User: Which surface of the toxin RelE does this nanobody cover?

Target: MRKIIFYCLENGECPVRNFLDSLSSKQVEKVFFVLDLIENFDLVPSKFFKKLGATDDIWEVRIQYGNDIFRLLGFFDGNDLIVLNHAFTKKTQKTPDKEIKTAERRKKDYSTNTKRRLS

Starting nanobody: DVQLVESGGGSVQAGGSLRLSCAASGKMPYHVMTGWFRQAPGKEREGVAAGPSDDQSTYYADSVKGRFTVSLDNAENTVYLQMNSLKPEDTALYYCAAITLDPITKGVIVREYYWGQGTQVTVSS

Predicted complex (target, then binder):
């Protein structure tokens, strides 16, 4: 149904992949459980995947594993391609503006250079 | 390598029940999540149920929620899909899948799906 890809910088580094490499195997399993729901199910509850208001159409993947709260930010490229371009551990109840601004900047960079979408 | 074999499909009248089984053999080399999928003729394969994950989470497609239940028998290494209150629109080829991760290289994350051959479910009115 949908496809998720990770945005990569011009130097070949992929922020989401680098973040995932820092997690334990069980944390990564939970991240990919949520990503697989998003790819394979038509309706995904907002507890897992939500469009952020007052942003440049940034979407948030929402993962919880025990006390750890992870967020992956990204955007749609068309109807069925999701590009994840930022990841962080959530320390507060709201997503900090700096994280959103990072995702928005990378979205703009992606739009001007579509060949960096692959990981 | 992982091998998955589905069983328990068949024909049933609307309102009936079936229990599908997904038996796994071989070694799971990395992370594993099990899911149930179905494909009706002329349609794309769709997710039906996922889990349980390591933290006991399960998820169901809205079309089956409240009617289908996933369970795991660790002793037999088998995942079940209990399907109750079946409807004609549940008619499809049902698959179980194991989804693994292989982050062998930092530049590439390989996500692999291991699929069973499928078991047919036919629901008549």
């Amino acid at each position: 149904m949908r496809k998720i890809i990770f945005y990569c910088l011009e130097n070949g580094e992929c922020p989401v992949r680098n973040f995932l490499d820092s997690l334990s195997s069980k944390q990564v399993e939970k991240v990919f459980f949520v990503l697989d729901l998003i790819e394979n199910f038509d309706l995904v509850p907002s507890k897992f995947f939500k469009k952020l208001g007052a942003t440049d159409d940034i979407w948030e993947v929402r993962i919880q594993y025990g006390n750890d709260i992870f967020r992956l930010l990204g955007f749609f490229d068309g109807n069925d391609l999701i590009v994840l371009n930022h990841a962080f551990t959530k320390k507060t109840q709201k997503t900090p503006d700096k994280e959103i601004k990072t995702a928005e900047r990378r979205k703009k960079d992606y739009s001007t250079n579509t060949k960096r979408r692959l990981s | 390598d992982v091998q998955l074999v589905e069983s328990g499909g068949g024909s049933v009248q609307a309102g009936g029940s079936l229990r599908l089984s997904c038996a796994a053999s071989g070694k799971m080399p990395y992370h594993v999540m099990t899911g149930w999928f179905r494909q009706a003729p002329g349609k794309e394969r769709e997710g039906v149920a996922a889990g349980p994950s390591d933290d006991q989470s399960t998820y169901y497609a809205d079309s089956v929620k409240g009617r289908f239940t996933v369970s795991l028998d660790n002793a037999e290494n088998t995942v079940y899909l209990q399907m109750n209150s079946l409807k004609p629109e549940d008619t499809a080829l049902y698959y179980c899948a194991a989804i693994t991760l292989d982050p062998i290289t930092k530049g590439v994350i390989v996500r692999e799906y291991y699929w069973g051959q499928g078991t047919q479910v036919t629901v008549s009115s």

Advisor: It mainly covers a RelE helix running from the basic Lys26 and Lys30, through the aromatic Phe32 and Phe33, to the acidic Asp36 and Glu39, along with neighbouring strands and loops. Numbering is sequential along each chain, with no antibody scheme. However plausible, the structures and binding effects here are computed, not measured.

User: What does p.Ser53Trp + p.Tyr59Leu + p.Leu101Phe do to the nanobody?

Advisor: Ser53 rests on RelE's Phe33 and Leu101 on its Phe32, while Tyr59 contacts its Leu37, Phe41, Pro45 and Phe48 and hydrogen-bonds to its Leu43 backbone. Predicted binding is reduced. No reliable pose emerges; losing tyrosine's contacts may matter, but no replacement is isolated.

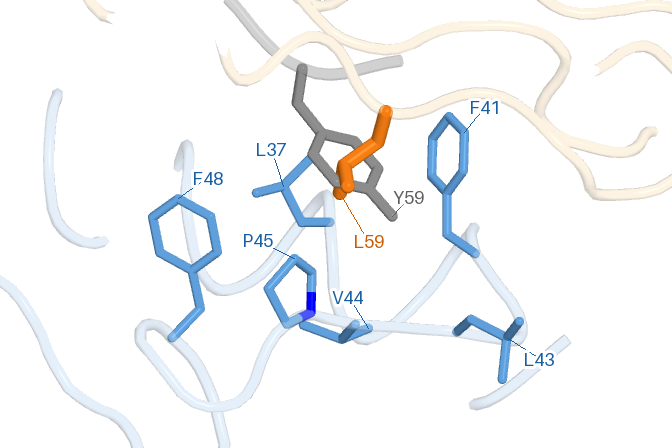
The replacement p.Tyr59Leu near RelE's Leu37, Phe41 and Pro45, with the old side chain gray, the new orange and target residues blue. Dashes in these pictures mark polar contacts in a single prediction; the text follows the consensus of the predictions, so the two can differ.

User: And p.Ser53Gly + p.Val108Ala + p.Arg111His?

Advisor: Ser53 meets RelE's Phe33, Val108 grazes its Arg17, and Arg111 lies against its Phe32, salt-bridging its Asp36 and Glu39. This mutant has much weaker predicted binding. Its placement is uncertain, but histidine, short and mostly neutral, probably cannot keep those bridges.

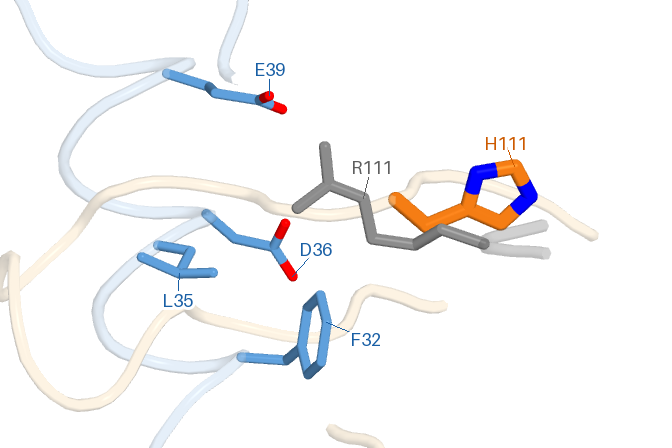
The replacement p.Arg111His, laid onto the earlier pose, beside RelE's Phe32, Asp36 and Glu39.

User: What about p.Gly51Arg + p.Tyr113Asp?

Advisor: Gly51 skims RelE's Phe33, and Tyr113 hydrogen-bonds to its Asp36 and Asn40. Predicted binding is weaker, with no dependable pose. Arginine may crowd the interface, or aspartate may repel the helix's acidic end.

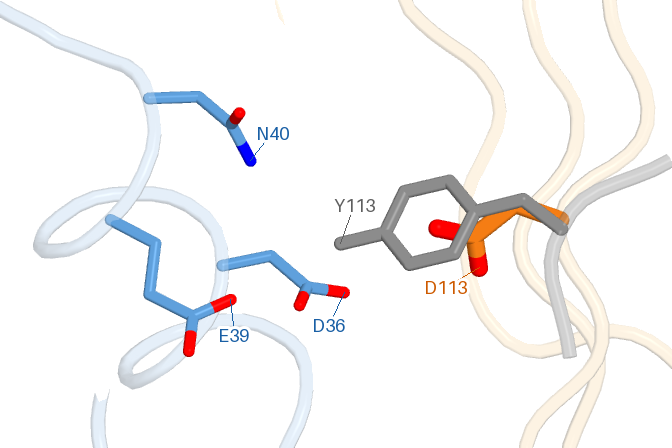
The replacement p.Tyr113Asp near RelE's Asp36, Glu39 and Asn40.

User: How does p.Asp54Phe fare?

Advisor: Asp54 salt-bridges RelE's Lys26 and hydrogen-bonds to its Tyr65, though close to its like-charged Glu29. The replacement greatly reduces predicted binding. No pose is trustworthy; a bulky hydrophobic ring probably suits this polar patch poorly.

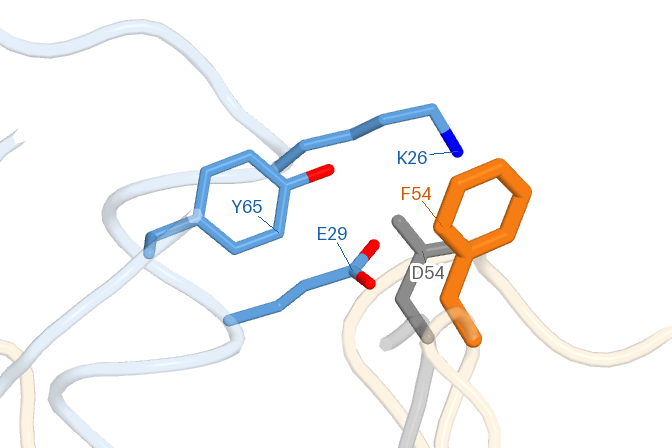
The replacement p.Asp54Phe, laid onto the earlier pose, beside RelE's Lys26, Glu29 and Tyr65.

User: And p.Val108Trp + p.Arg111His?

Advisor: Val108 brushes RelE's Arg17, and Arg111 pairs with its Asp36 and Glu39. Predicted binding is far weaker, and the pose unresolved. Both His111 mutants fare badly, which suggests the lost charge matters, though both also alter position 108.

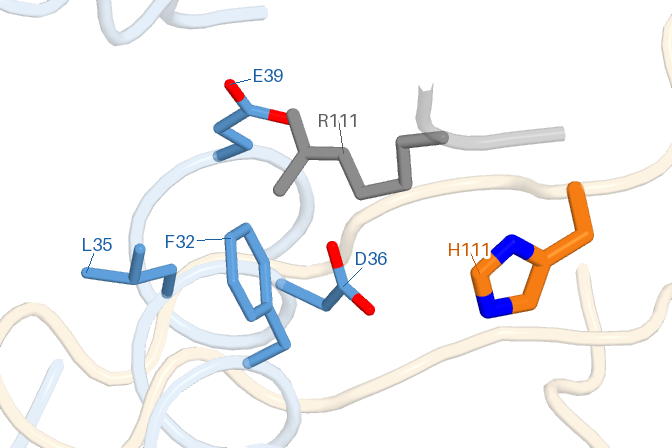
The replacement p.Arg111His, laid onto the earlier pose, near RelE's Leu35, Asp36 and Glu39.

User: What happens with p.Gly51Ala + p.Ser57Lys + p.Val108Ile?

Advisor: Ser57 hydrogen-bonds to RelE's Lys30 and rests on its Phe33; Gly51 and Val108 graze its Phe33 and Arg17, respectively. Predicted binding is essentially unchanged, so the starting design remains the incumbent. Ala51 and Ile108 keep those light touches, while Lys57 finds no steady partner. The binder's Asp55 loses its salt bridge to RelE's Lys30, among other lost contacts, but binder Pro52 gains packing on RelE's Phe33, perhaps compensating.

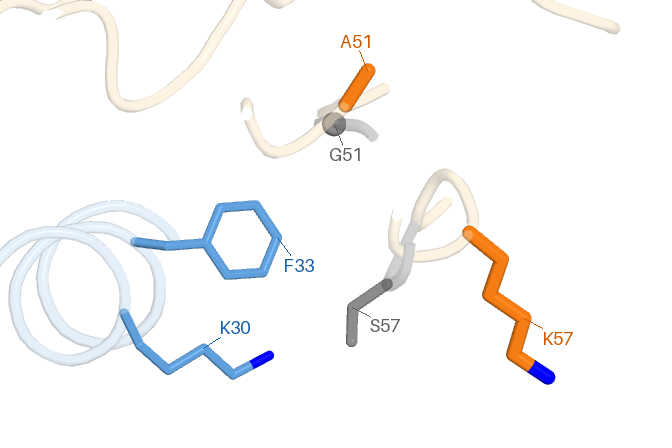
The replacements p.Ser57Lys + p.Gly51Ala near RelE's Lys30 and Phe33.

User: And p.Tyr59Arg + p.Leu101Ile?

Advisor: Tyr59 occupies the hydrophobic patch around RelE's Phe41, and Leu101 meets its Phe32. Here predicted binding is greatly reduced. Without a credible pose, I can only infer that this patch tolerates charge poorly; Ile101 may also contribute.

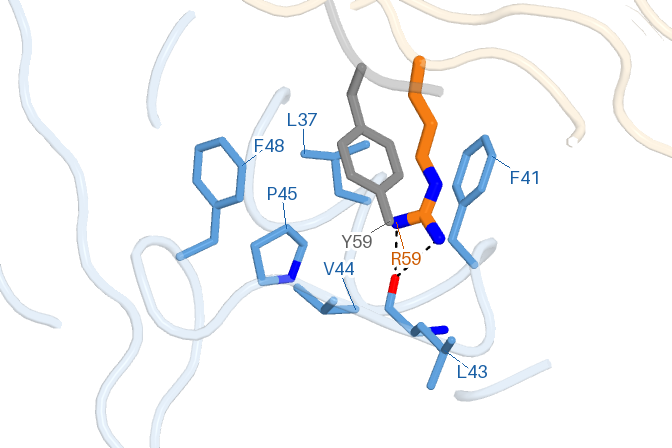
The replacement p.Tyr59Arg near RelE's Leu37, Phe41, Pro45 and Phe48.

User: What about p.Asp54Gln + p.Tyr113Trp?

Advisor: Asp54 pairs with RelE's Lys26 beside its Glu29, and Tyr113 hydrogen-bonds to its Asp36 and Asn40. Predicted binding is improved, making this mutant the incumbent. Gln54 hydrogen-bonds to RelE's Glu29 and Lys26 backbone, while Trp113 leans on its Asn40. Glutamine plausibly relieves repulsion while staying polar, unlike phenylalanine, but either replacement could supply the gain.

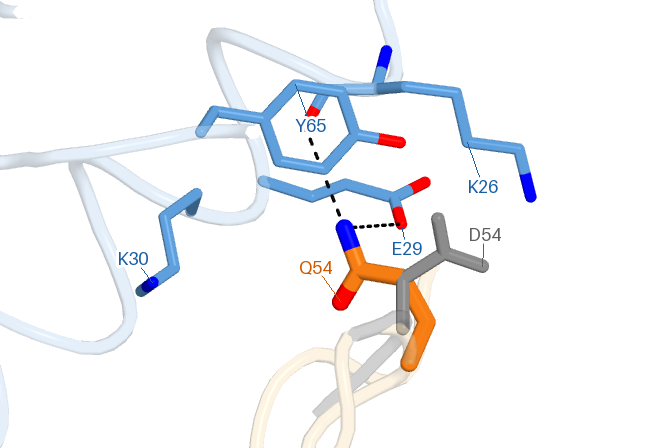
The replacement p.Asp54Gln among RelE's Lys26, Glu29 and Tyr65.

User: On that incumbent, what does p.Ser57Gly do?

Advisor: Ser57 still hydrogen-bonds to RelE's Lys30 and touches its Phe33. Predicted binding becomes much weaker, with no reliable placement. The Lys57 mutant loses these contacts without a net penalty, so glycine's flexibility may instead be unsettling CDR2.

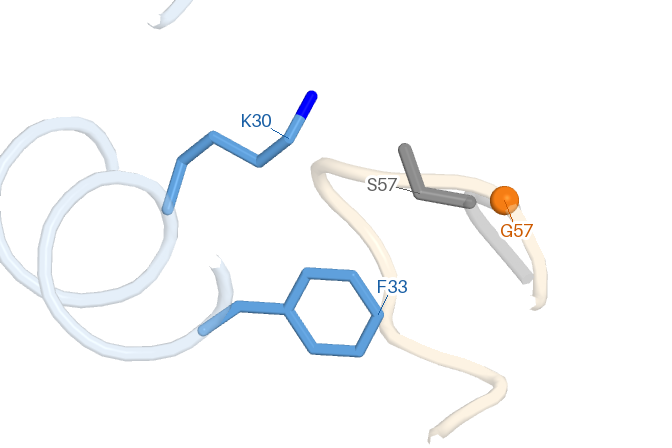
The replacement p.Ser57Gly, laid onto the earlier pose, beside RelE's Lys30 and Phe33.

User: And p.Ser53Arg + p.Ser57Thr + p.Tyr59Trp?

Advisor: Both serines touch RelE's Phe33, and Tyr59 bonds to its Leu43 backbone beside the hydrophobic patch. Together the replacements sharply reduce predicted binding. The pose is uncertain; three larger side chains may overfill this surface.

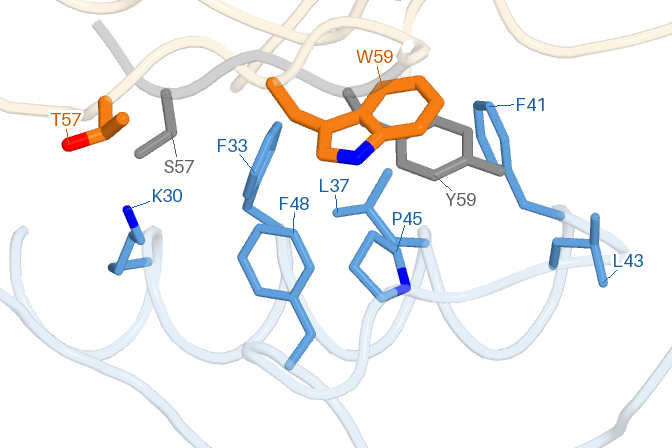
The replacements p.Tyr59Trp + p.Ser57Thr near RelE's Lys30, Phe33 and Phe41.

User: How about p.Val32Thr + p.Asp55Glu + p.Lys106Leu?

Advisor: The binder's Val32 contacts RelE's Phe32, Asp55 salt-bridges RelE's Lys30, and Lys106 has no steady partner. Predicted binding is reduced. The pose shifts: Thr32 loses steady contact, Glu55 pairs with RelE's Lys26 instead, and the binder's Gln54 and Ser57 lose hydrogen bonds. The longer acid or the more polar threonine may displace the loops.

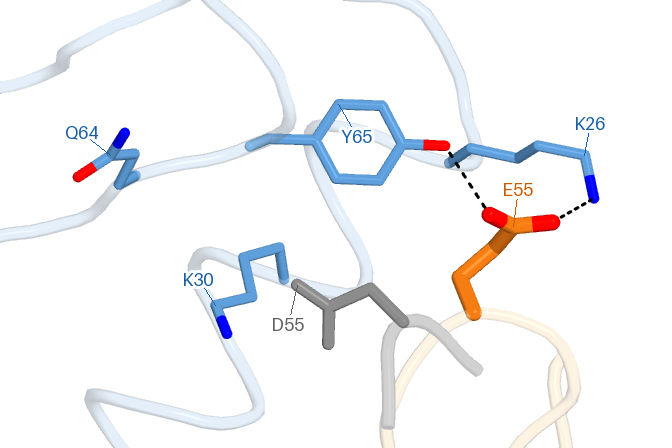
The replacement p.Asp55Glu near RelE's Lys26, Lys30 and Tyr65.

User: What does p.Pro103Arg do?

Advisor: Pro103, in CDR3, makes no lasting target contact. Predicted binding is stronger, and this mutant becomes the incumbent. Arg103 salt-bridges RelE's Asp21 and hydrogen-bonds to its Leu20 backbone, probably adding an anchor at the rim. The binder's Gln54 also gains a hydrogen bond to RelE's Tyr65.

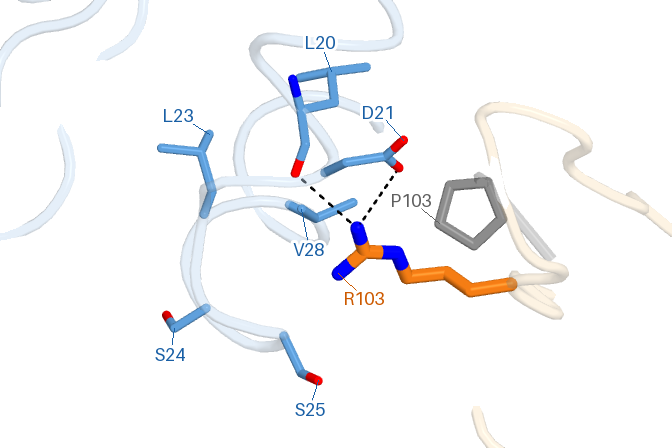
The replacement p.Pro103Arg near RelE's Leu20 and Asp21, with the old binder laid onto the new pose.

User: And p.Tyr30Asp + p.Met33Leu + p.Arg111Lys?

Advisor: Tyr30 rests on RelE's Glu29 and Met33 on its Phe33 and Asp36, while Arg111 now bridges only its Asp36. The combination improves predicted binding and is carried forward. Leu33 additionally reaches RelE's Leu37, and Lys111 bridges both its Asp36 and Glu39. Better packing and charge pairing may outweigh placing Asp30 near RelE's acidic Glu29, though the effects cannot be separated.

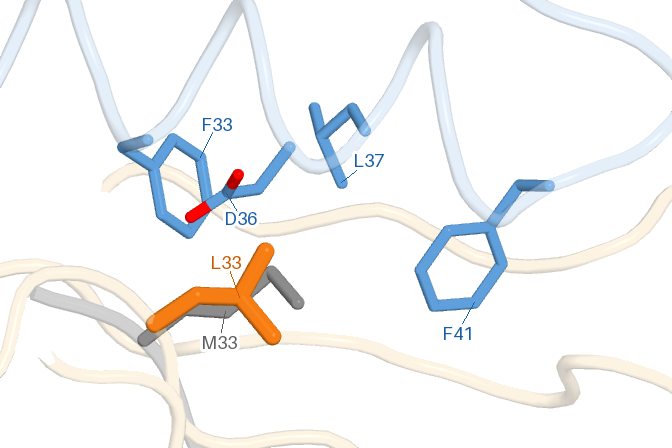
The replacement p.Met33Leu beside RelE's Phe33, Asp36 and Leu37.

User: What about p.Val32Tyr?

Advisor: Val32 sits against RelE's Glu29 and Phe32. Predicted binding is weaker than the incumbent's. Tyr32 only grazes that glutamate, the pose moves, and the binder's Leu33 leaves RelE's Asp36 and Leu37. The ring is probably too large here.

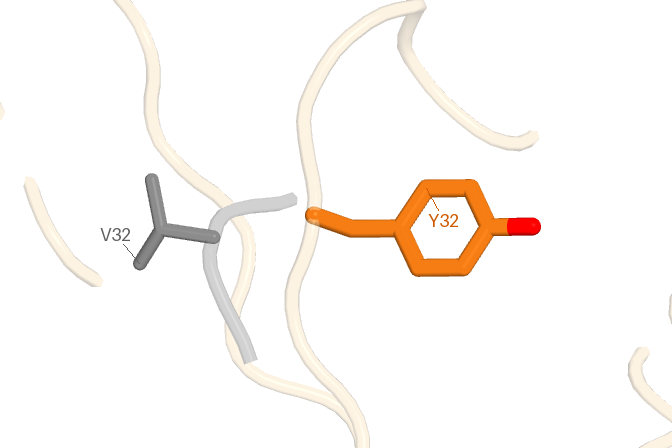
The replacement p.Val32Tyr, with the old binder laid onto the new pose and no target residue close enough to draw.

User: And p.Val108Arg?

Advisor: Val108 has no steady contact in the incumbent. The replacement reduces predicted binding. Arg108 meets RelE's Arg17 and Asp21, while the pose shifts and the binder's Leu33 again loses RelE's Asp36 and Leu37. Repulsion between the arginines is a plausible cause.

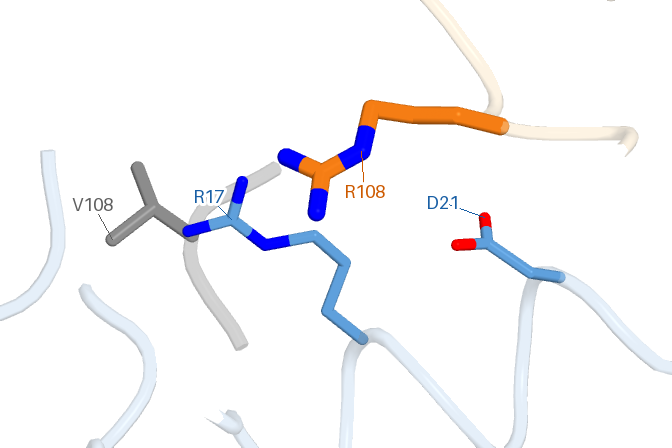
The replacement p.Val108Arg near RelE's Arg17 and Asp21, with the old binder laid onto the new pose.

User: How does p.Pro52Leu + p.Val108Arg fare?

Advisor: Neither original residue holds a steady target contact. Predicted binding is far weaker. Leu52 presses on RelE's Lys30 and Phe33, Arg108 lies near its Arg17, and the binder's Val32, Leu33 and Phe37 each lose a hydrophobic contact. Since Arg108 alone costs less, Leu52 probably adds harm, perhaps by reshaping CDR2.

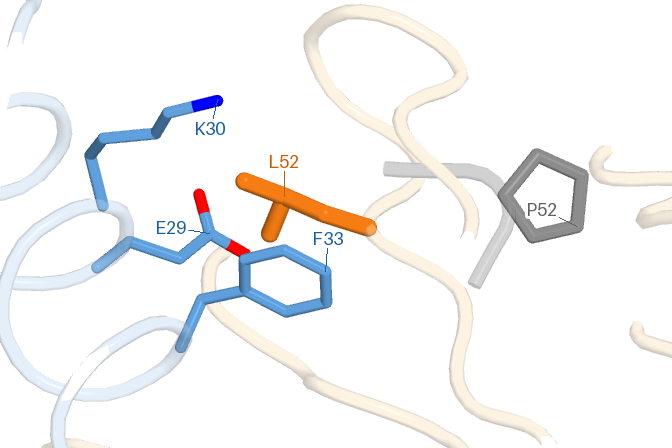
The replacement p.Pro52Leu near RelE's Lys30 and Phe33, with the old binder laid onto the new pose.

User: Which design is best overall?

Advisor: The incumbent carrying p.Tyr30Asp + p.Met33Leu + p.Asp54Gln + p.Pro103Arg + p.Arg111Lys + p.Tyr113Trp. Its predicted binding is much stronger than the starting design's, and its interface is confidently modelled.

Final sequence: DVQLVESGGGSVQAGGSLRLSCAASGKMPDHVLTGWFRQAPGKEREGVAAGPSQDQSTYYADSVKGRFTVSLDNAENTVYLQMNSLKPEDTALYYCAAITLDRITKGVIVKEWYWGQGTQVTVSS

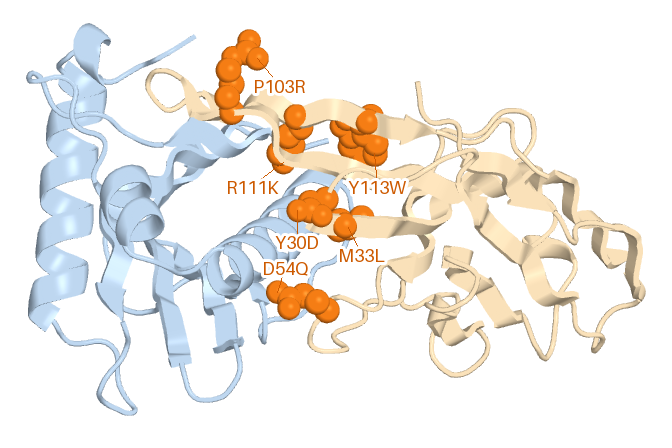
The whole final complex, with RelE pale blue, the binder pale orange and side chains differing from the start as orange spheres.

User: What does RelE want from a binder?

Advisor: The predictions favor hydrophobic cover over RelE's Phe32, Phe33, Leu37 and Phe41, supplied by the binder's Val32, Leu33, Phe37, Tyr59 and Leu101, with Ile104 and Ile109 extending to RelE's Phe6. Tyr59 adds a backbone hydrogen bond, and Trp113 covers RelE's Asn40.

Around that core, they favor small serines at binder positions 53 and 57, neutral polar Gln54, and short, acidic Asp55 facing RelE's Lys30. Positive side chains suit position 103, opposite RelE's Asp21, and 111, opposite its Asp36 and Glu39.

They disfavor aromatic rings at binder positions 32 and 54, glycine at 57 and arginine at 108. Less directly, from combined replacements, they also disfavor leucine at 52, histidine at 111, aspartate at 113 and giving up Tyr59.